# Nanobody design against a Botrytis CFEM domain protein

The target is the extracellular membrane protein CFEM domain-containing protein from Botrytis.

Target sequence: MKFIYFGFLLAATTAYACGDNAYRCKNPDKSVDEMWQVTHKICNNLQEDDCYCSHWAEYYCDPYGGNIGKFKQQCEDEGENWYWSEC

Starting nanobody (both chains are numbered sequentially): QVQLQESGGGLVQAGGSLRLSCAASGNNFIVLLMGWYRQAPGKERELVASIYDDGYANYADSVKGRFTISRDNAKNTVYLQMNSLKPEDTAVYYCAAELIQYVGGRARPYDEYAYWGQGTQVTVSS

Modelled complex:
């Protein structure tokens, strides 16, 4: 007898609340969805977690240590009008 | 210099309506994101609603369906239409804005922190 078990990824897990040093990439020429896609891509590439920023009701990246500087630089590397802001 | 000026607060009976306005004045900035916050006595300041320059808006759960945020980019002004007001909506309401500027053709934060208005009192009597 064999059992094939497929785990279903539950999307019920929410990000924890942001503390200090949470960042998001922003560009005044881009939509909110595009700004999040860039933020989330960079955050995932750094293997860091999302957090929820209650100040603006949106998700931010929560980088640690040297990844703080890398996140900021990679936001700016996306192009001329890309920058970062802190929660 | 950038200034945020709130208006439209006051005393209203429960079930009533108020419309708050916040105008950003000054030179050499664009308002990317603006929000309304409130603080009742003894409580922490909380987000009520926020809106990006393209109209993307967020609301606190406690005000969804009753409050509507909107903006007029030509006037650098945001509005909060508050309907079906309840006594628990009583608070000082603040506007806040994230401002950007262009330096050498590059977008940058205008300041390290959001700008805040002075606040306008909203009192909802039962």
């Amino acid at each position: 007898m064999k059992f094939i078990y497929f785990g279903f990824l539950l999307a019920a897990t929410t990000a924890y609340a942001c503390g200090d040093n949470a960042y998001r990439c922003k560009n005044p020429d881009k939509s909110v969805d595009e700004m999040w896609q860039v933020t989330h891509k960079i955050c995932n590439n750094l293997q860091e977690d999302d957090c929820y920023c209650s100040h603006w009701a949106e998700y931010y990246c929560d980088p640690y240590g040297g990844n703080i500087g890398k996140f900021k630089q990679q936001c700016e590397d996306e192009g001329e009008n890309w920058y970062w802001s802190e929660c | 210099q950038v200034q945020l000026q709130e208006s439209g607060g006051g005393l209203v009976q429960a079930g009533g309506s108020l419309r708050l306005s916040c105008a950003a004045s000054g030179n050499n900035f664009i308002v990317l994101l603006m929000g309304w916050y409130r603080q009742a006595p003894g409580k922490e300041r909380e987000l009520v609603a926020s809106i990006y320059d393209d109209g993307y808006a967020n609301y606190a759960d406690s005000v969804k369906g009753r409050f509507t945020i909107s903006r007029d980019n030509a006037k650098n002004t945001v509005y909060l239409q508050m309907n079906s007001l309840k006594p628990e909506d009583t608070a000082v309401y603040y506007c806040a804005a994230e401002l950007i500027q262009y330096v050498g053709g590059r977008a940058r934060p205008y300041d390290e922190y959001a700008y805040w208005g002075q606040g306008t009192q909203v009192t909802v009597s039962s």

Every structure, gain, loss and neutral result below is computed rather than measured.

## 1. Tyr102Asn + Gly105Tyr

This CDR3 pair is predicted to destabilize the complex severely. Originally, binder Tyr102 grazes target Pro28, Asp29 and Asn81, while Gly105 grazes target Glu80 and Asn81. The candidate has no reliable pose, and such faint contacts do not explain why. The starting design remains the running best.

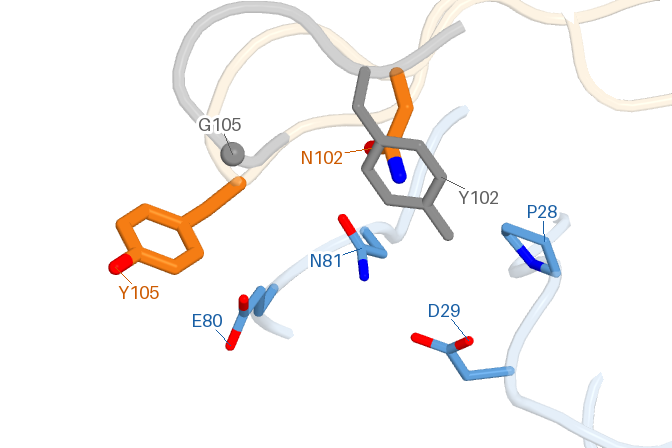
Tyr102Asn + Gly105Tyr near target Pro28, Asp29, Glu80 and Asn81, with old side chains gray, new ones orange and target residues blue. Only one of the repeated predictions is pictured each time, with dashes for its possible hydrogen bonds; the discussion ignores those that don't recur across predictions.

## 2. Asp53Asn + Asn58Arg

Computed binding goes up, making this CDR2 pair the running best. Binder residue 53 only brushes target Pro28 in either form. Arg58 gives up asparagine's hydrogen bond to the backbone of target Ala57, but still packs there and adds packing and a salt bridge with target Glu58. That pairing may outweigh repulsion from nearby target Arg24, although either mutation could be responsible.

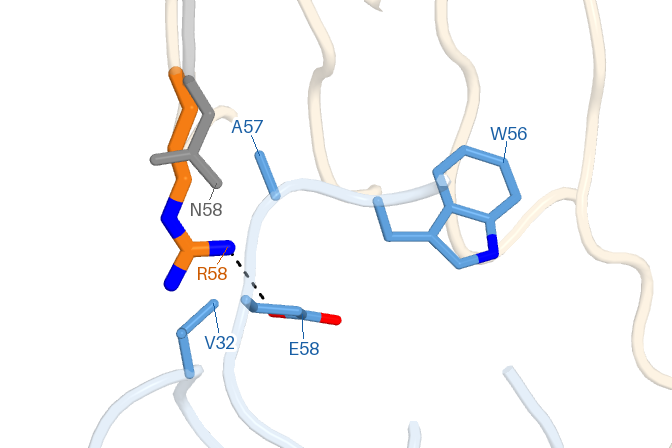
Asn58Arg beside target Trp56, Ala57 and Glu58.

## 3. Arg58Asn + Ala114Val

The modelled interface deteriorates, and the candidate is dropped. Returning binder position 58 to asparagine removes the salt bridge to target Glu58 and leaves only glancing contact with target Trp56 and Ala57. In CDR3, Val114 reaches target Trp56, which alanine did not steadily touch, but apparently cannot compensate.

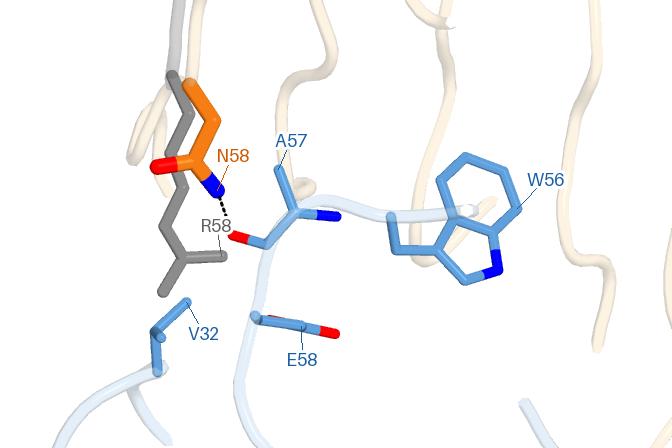
Arg58Asn beside target Trp56, Ala57 and Glu58.

## 4. Ala107Leu + Tyr113Pro

These CDR3 mutations are predicted to stabilize the complex and join the running best. Leu107 loses alanine's backbone hydrogen bond to target Asn81, but lays a larger hydrophobic side chain against target Pro28, Asn81 and Tyr83. Binder residue 113 makes no lasting contact either way. Binder Tyr102 gains a hydrogen bond to target Asn81, and binder Arg106 now packs against target Glu76 and bonds to its backbone. Fuller packing, a proline-stiffened loop or both could account for the gain.

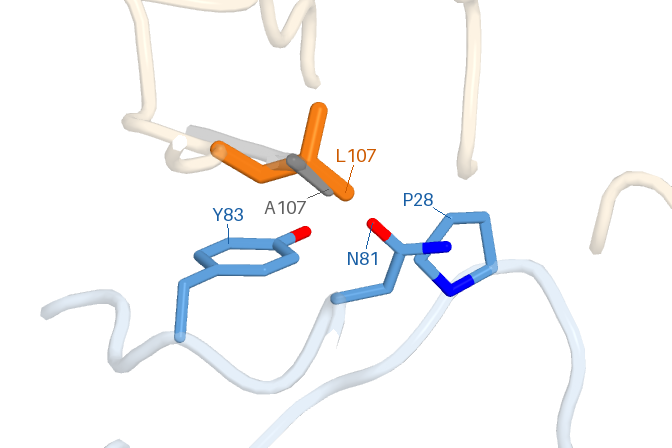
Ala107Leu against target Pro28, Asn81 and Tyr83.

## 5. Arg58Asn + Leu107Ala

This candidate is predicted to bind more weakly and is set aside. Binder Asn58 keeps the hydrogen bond to target Ala57's backbone but cannot form the Glu58 salt bridge. Binder Ala107 loses target Tyr83 while gaining a backbone hydrogen bond with target Glu80. The hydrogen bonds from binder Tyr102 and Arg106 also disappear, suggesting that Pro113 alone cannot hold the loop's arrangement.

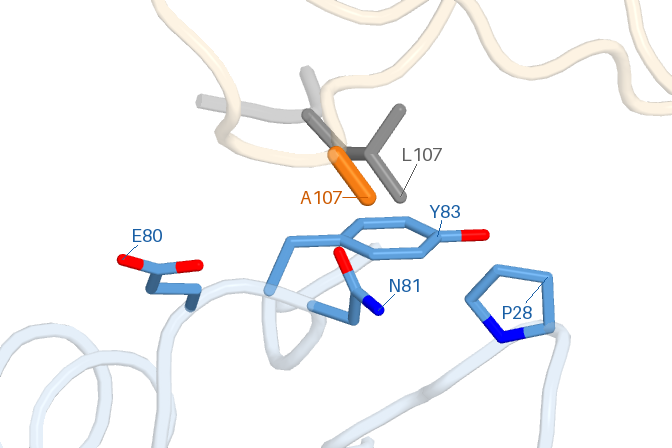
Leu107Ala among target Pro28, Glu80, Asn81 and Tyr83.

## 6. Tyr56Phe + Glu98Pro

Computed binding falls sharply, leaving no dependable pose and the running best unchanged. In CDR2, Tyr56 rests on target Val32, something phenylalanine could plausibly also do. In CDR3, Glu98 forms a salt bridge with target Lys26 and hydrogen bonds to target Tyr83 and Ser85. Proline cannot supply these and restricts the backbone, making it the likelier cause.

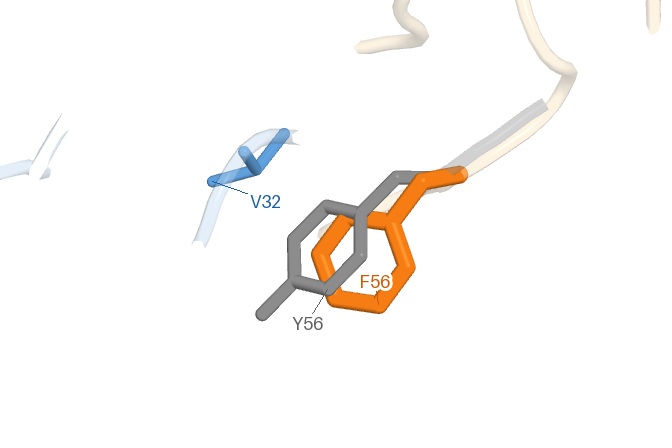
Tyr56Phe near target Val32, with the variant laid onto the earlier design's pose.

## 7. Leu107Ala + Arg108Asn

The modelled interface deteriorates badly, so neither mutation is kept. Binder Ala107 stays against target Asn81 and bonds to the Glu80 backbone, but releases Pro28 and Tyr83. Neutral Asn108 forfeits arginine's salt bridge with target Glu76 and merely skims Tyr83. Binder Tyr102 loses its hydrogen bond too, and a new one from binder Arg106 to the target's Gly79 backbone seems poor compensation.

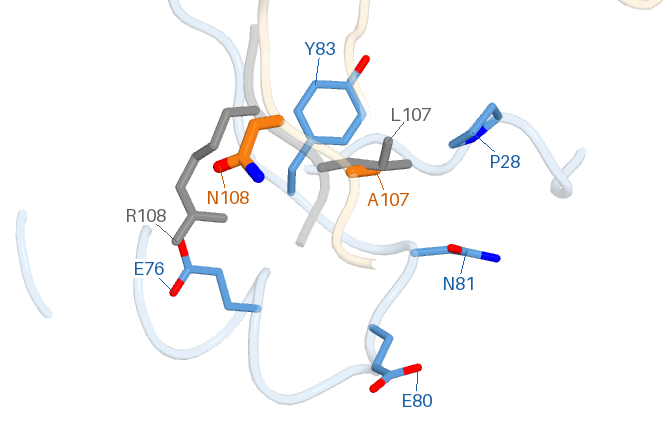
Leu107Ala + Arg108Asn near target Pro28, Glu76, Glu80, Asn81 and Tyr83.

## 8. Tyr102Arg + Leu107Ala

Predicted binding is much weaker, and the running best stands. Binder Arg102 preserves the hydrogen bond to target Asn81 and adds a salt bridge with Asp29, while binder Ala107 touches the same residues as leucine. However, binder Arg106 moves onto target Glu80, abandoning the backbones of Glu76 and Trp82. An added salt bridge may be worth little if the neighboring loop shifts.

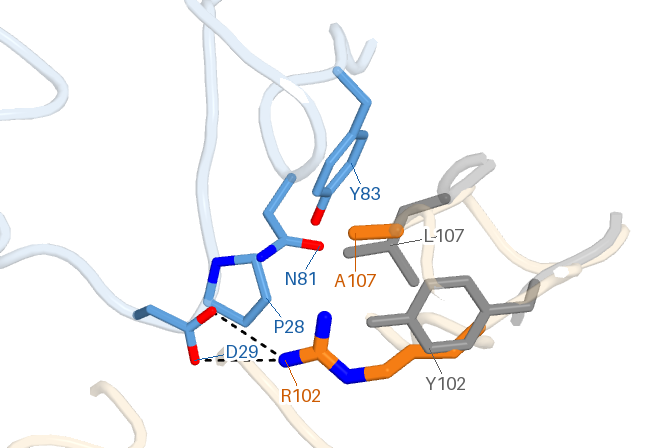
Tyr102Arg + Leu107Ala near target Pro28, Asp29, Asn81 and Tyr83.

## 9. Tyr52Asn + Pro109Leu

The pair is predicted to destabilize the complex greatly and is discarded, with no trustworthy pose emerging. In CDR2, Tyr52 covers target Val32, Met35 and Glu58 and hydrogen bonds to the glutamate, a span probably beyond asparagine. In CDR3, replacing Pro109 removes a rigid ring that lies against target Tyr83. Either change could matter.

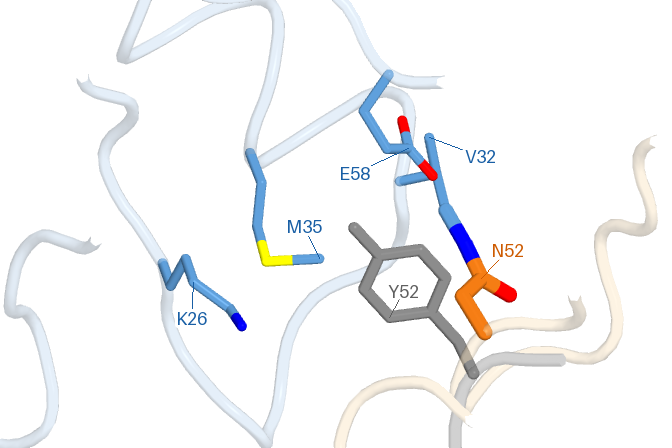
Tyr52Asn near target Lys26, Val32, Met35 and Glu58.

## 10. Asp54Arg + Arg58His

The modelled interface improves, and both CDR2 mutations enter the running best. Binder Asp54 hardly reached target Lys30, Ser31 and Val32, whereas the longer Arg54 packs along Asp29 and Lys30. Binder His58 settles against target Ala57, giving up the backbone hydrogen bond and the Glu58 salt bridge but easing the like-charge encounter with target Arg24. New packing and reduced repulsion may both help, and that salt bridge appears dispensable.

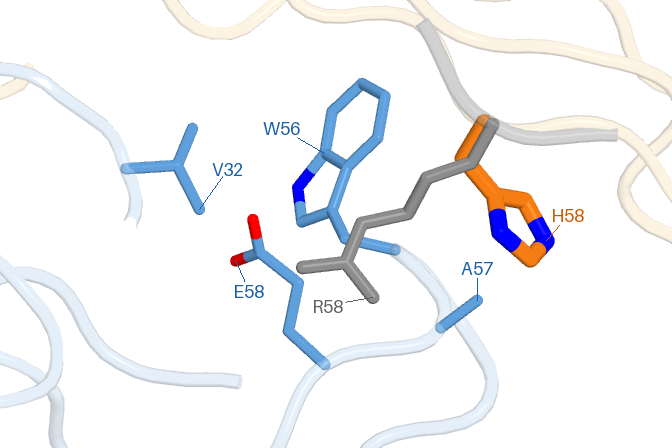
Arg58His beside target Trp56, Ala57 and Glu58.

## 11. Arg54Glu + Pro109Thr

Computed binding is essentially unchanged, so the running best stays. Binder Glu54 trades packing on target Asp29 and Lys30 for a hydrogen bond to the Val32 backbone. Binder Thr109 keeps target Tyr83 and adds Ser85, while the salt bridge from binder Arg108 to target Glu76 lapses. Neither that bridge nor a positive charge at binder position 54 seems essential.

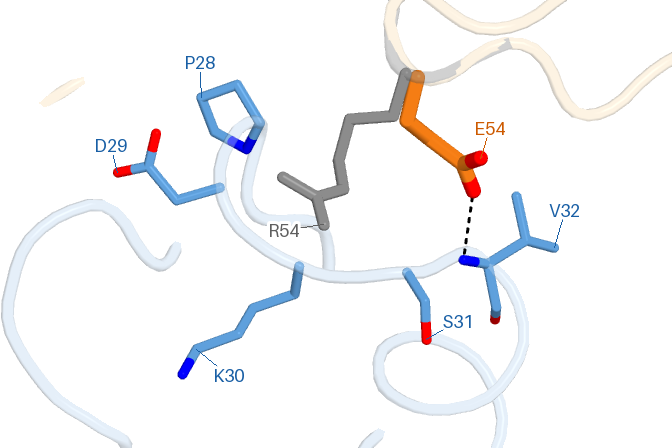
Arg54Glu beside the target stretch from Pro28 to Val32.

## 12. Leu33Tyr + Tyr102Asn

This candidate is predicted to bind far more weakly and goes no further. In CDR1, Tyr33 meets target Trp56 as leucine did, but binder Leu47 and Ser50 lose that tryptophan, perhaps through crowding. Binder Tyr52 also loses its hydrogen bond to target Glu58. The shorter Asn102 lets go of target Asn81 and finds no steady partner.

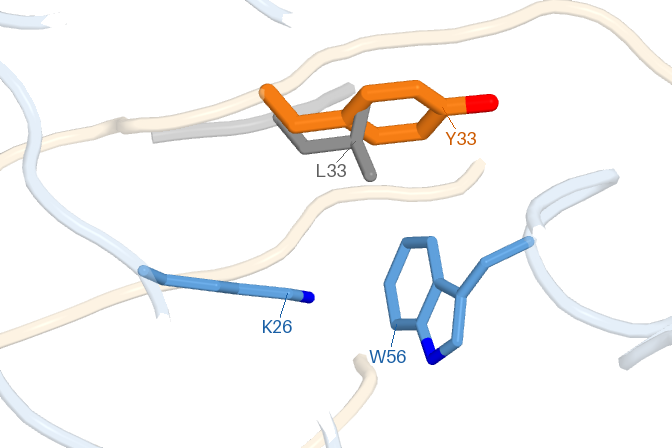
Leu33Tyr near target Lys26 and Trp56.

## 13. Tyr52His + Arg106Lys

Computed binding drops steeply, and both mutations are rejected. Binder His52 touches target Pro28 and Val32 but misses Met35 and Glu58. Binder Lys106 only grazes target Glu76, losing the backbone hydrogen bonds to Glu76 and Trp82, which suggests that arginine's forked hydrogen-bonding group matters beyond its charge. Binder Glu98 gains contact with target Trp56 but loses its bond to Tyr83.

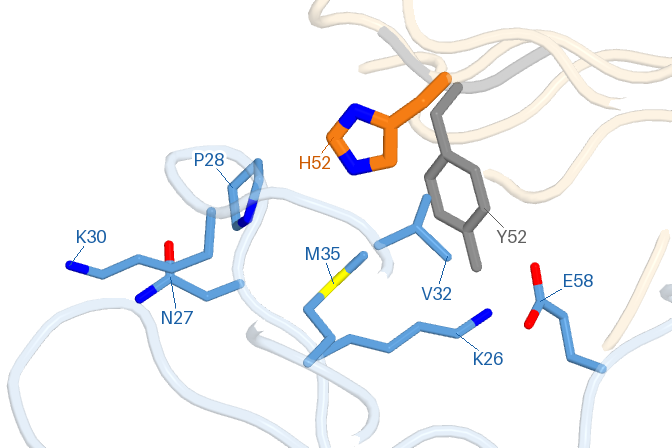
Tyr52His near target Pro28, Val32, Met35 and Glu58.

## 14. Arg106Phe + Leu107Val

A large deterioration in the modelled interface leaves the running best in place. Binder Phe106 has no side-chain donor for the backbones of target Glu76 and Trp82, and makes no stable contact. Binder Val107 retains leucine's partners, so position 106 is the stronger suspect. Hydrogen bonds from binder Glu98 to target Tyr83 and from binder Tyr102 to target Asn81 also vanish.

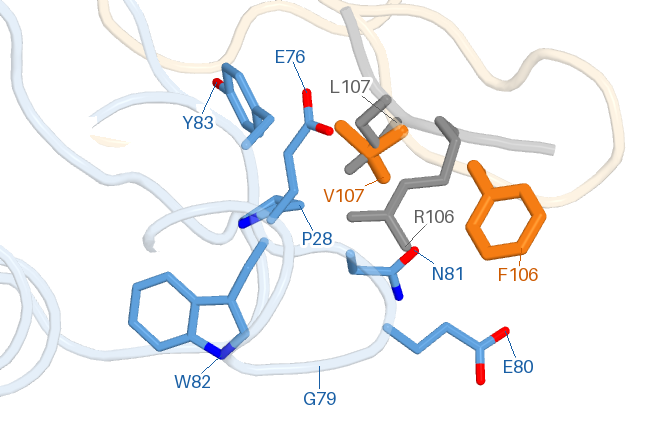
Arg106Phe + Leu107Val near target Pro28, Glu76, Asn81, Trp82 and Tyr83.

## 15. Ala96Ile + Ala97Met

Predicted binding holds about level, and the pair is not adopted. At the base of CDR3, both alanines only skim target Trp56. Ile96 now packs against target His55 and Trp56, while Met97 stays marginal. The gain may be offset elsewhere: binder Tyr37 loses a hydrogen bond to target His55, binder Trp116 loses its packing there, and binder Glu98 releases target Ser85.

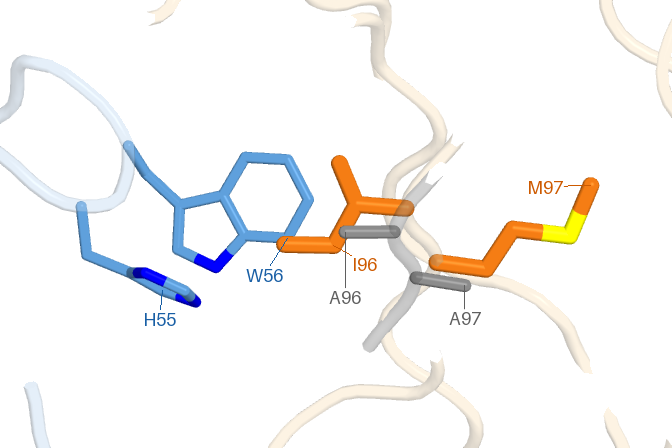
Ala96Ile + Ala97Met beside target His55 and Trp56.

## 16. Leu33Val + Leu107Phe

Computed binding goes down, so both leucines stay. Binder Val33 still touches target Trp56, and binder Phe107 still touches target Pro28, Asn81 and Tyr83. Binder Glu98 gains packing and a hydrogen bond with target Trp56, while binder Tyr102 loses its bond to target Asn81. These contacts do not clearly explain the decline.

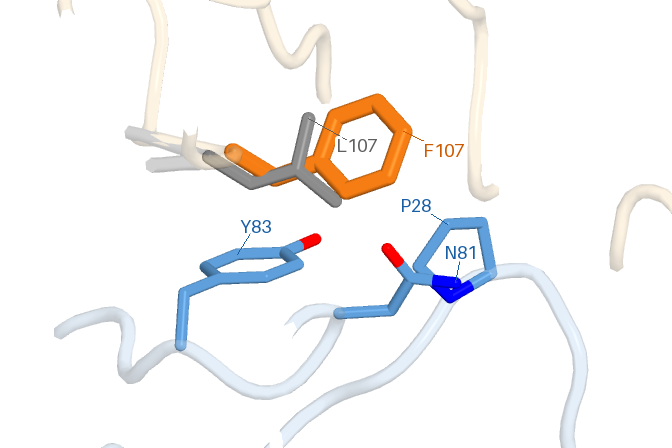
Leu107Phe against target Pro28, Asn81 and Tyr83.

## 17. Arg54Tyr + Ile100Val

The candidate is predicted to destabilize the complex and is not carried forward. Binder Tyr54 leaves target Asp29 and Lys30 to pack on Ser31 and bond to the Val32 backbone. In CDR3, the smaller Val100 keeps target Tyr83 but loses Pro28. Since Glu54 made a similar trade in a neutral candidate, the shortened side chain at binder position 100 is the more plausible cause.

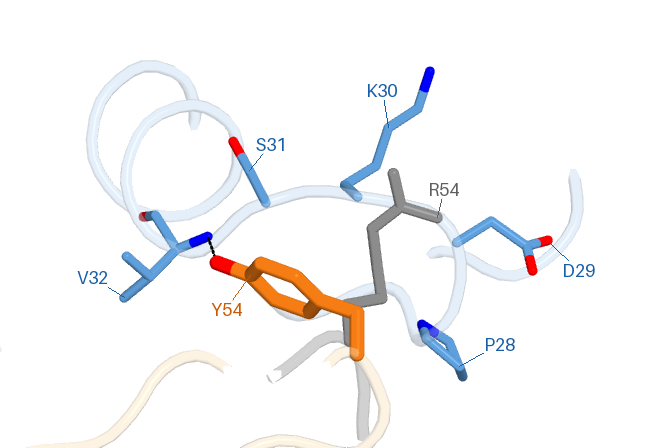
Arg54Tyr beside the target stretch from Pro28 to Val32.

## 18. Tyr52Phe + Tyr102Gln

Predicted binding is far weaker, with no reliable pose, and the running best is retained. Binder Phe52 keeps the ring but lacks the hydroxyl that bonds to target Glu58. Binder Gln102 could in principle still bond to target Asn81, but has a different shape and no ring. The two effects cannot be separated.

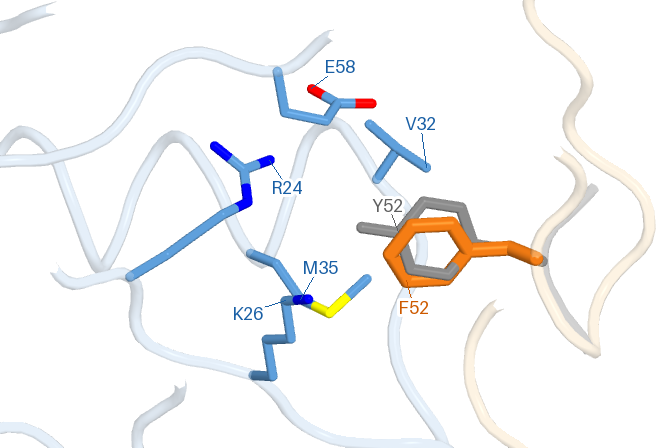
Tyr52Phe near target Val32, Met35 and Glu58.

## The final design and what the predictions favor

The overall best is candidate 10, carrying Asp53Asn + Asp54Arg + Asn58His + Ala107Leu + Tyr113Pro. It has a confidently modelled interface and is predicted to bind far more tightly than the starting design.

Final sequence: QVQLQESGGGLVQAGGSLRLSCAASGNNFIVLLMGWYRQAPGKERELVASIYNRGYAHYADSVKGRFTISRDNAKNTVYLQMNSLKPEDTAVYYCAAELIQYVGGRLRPYDEPAYWGQGTQVTVSS

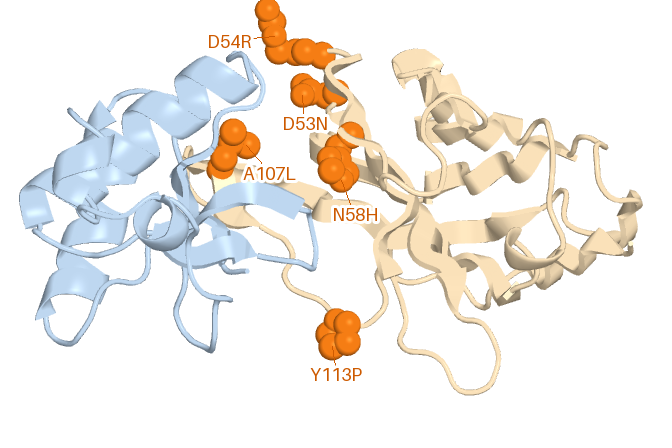
The final complex, with the target pale blue, the binder pale orange and side chains that differ from the start as orange spheres.

Because mutations came in pairs, preferences at single positions are inferences. In CDR2, the predictions favor Tyr52, with its ring on target Val32 and Met35 and its hydroxyl at target Glu58. Binder Asn53 bonds to the target's Pro28 backbone in the final model, and His58 sits on target Ala57. Binder position 54 appears to accept arginine or glutamate.

In CDR3, they favor acidic Glu98 facing target Lys26, Tyr83 and Ser85, and aliphatic Ile100 and Leu107 over target Pro28 and Tyr83. Binder Tyr102 and Arg106 supply hydrogen bonds to target Asn81 and to the Glu76 and Trp82 backbones, possibly helped by Pro113 shaping the loop. Binder Leu33 and framework Leu47 provide hydrophobic cover for target Trp56, while framework Tyr37 and Trp116 hold target His55.

The predictions argue against replacing binder Tyr52, Tyr102 or Arg106, even conservatively, and against proline at 98, alanine at 107 or a bulky ring at 33. New contacts that displace existing ones bring no dependable gain in computed binding.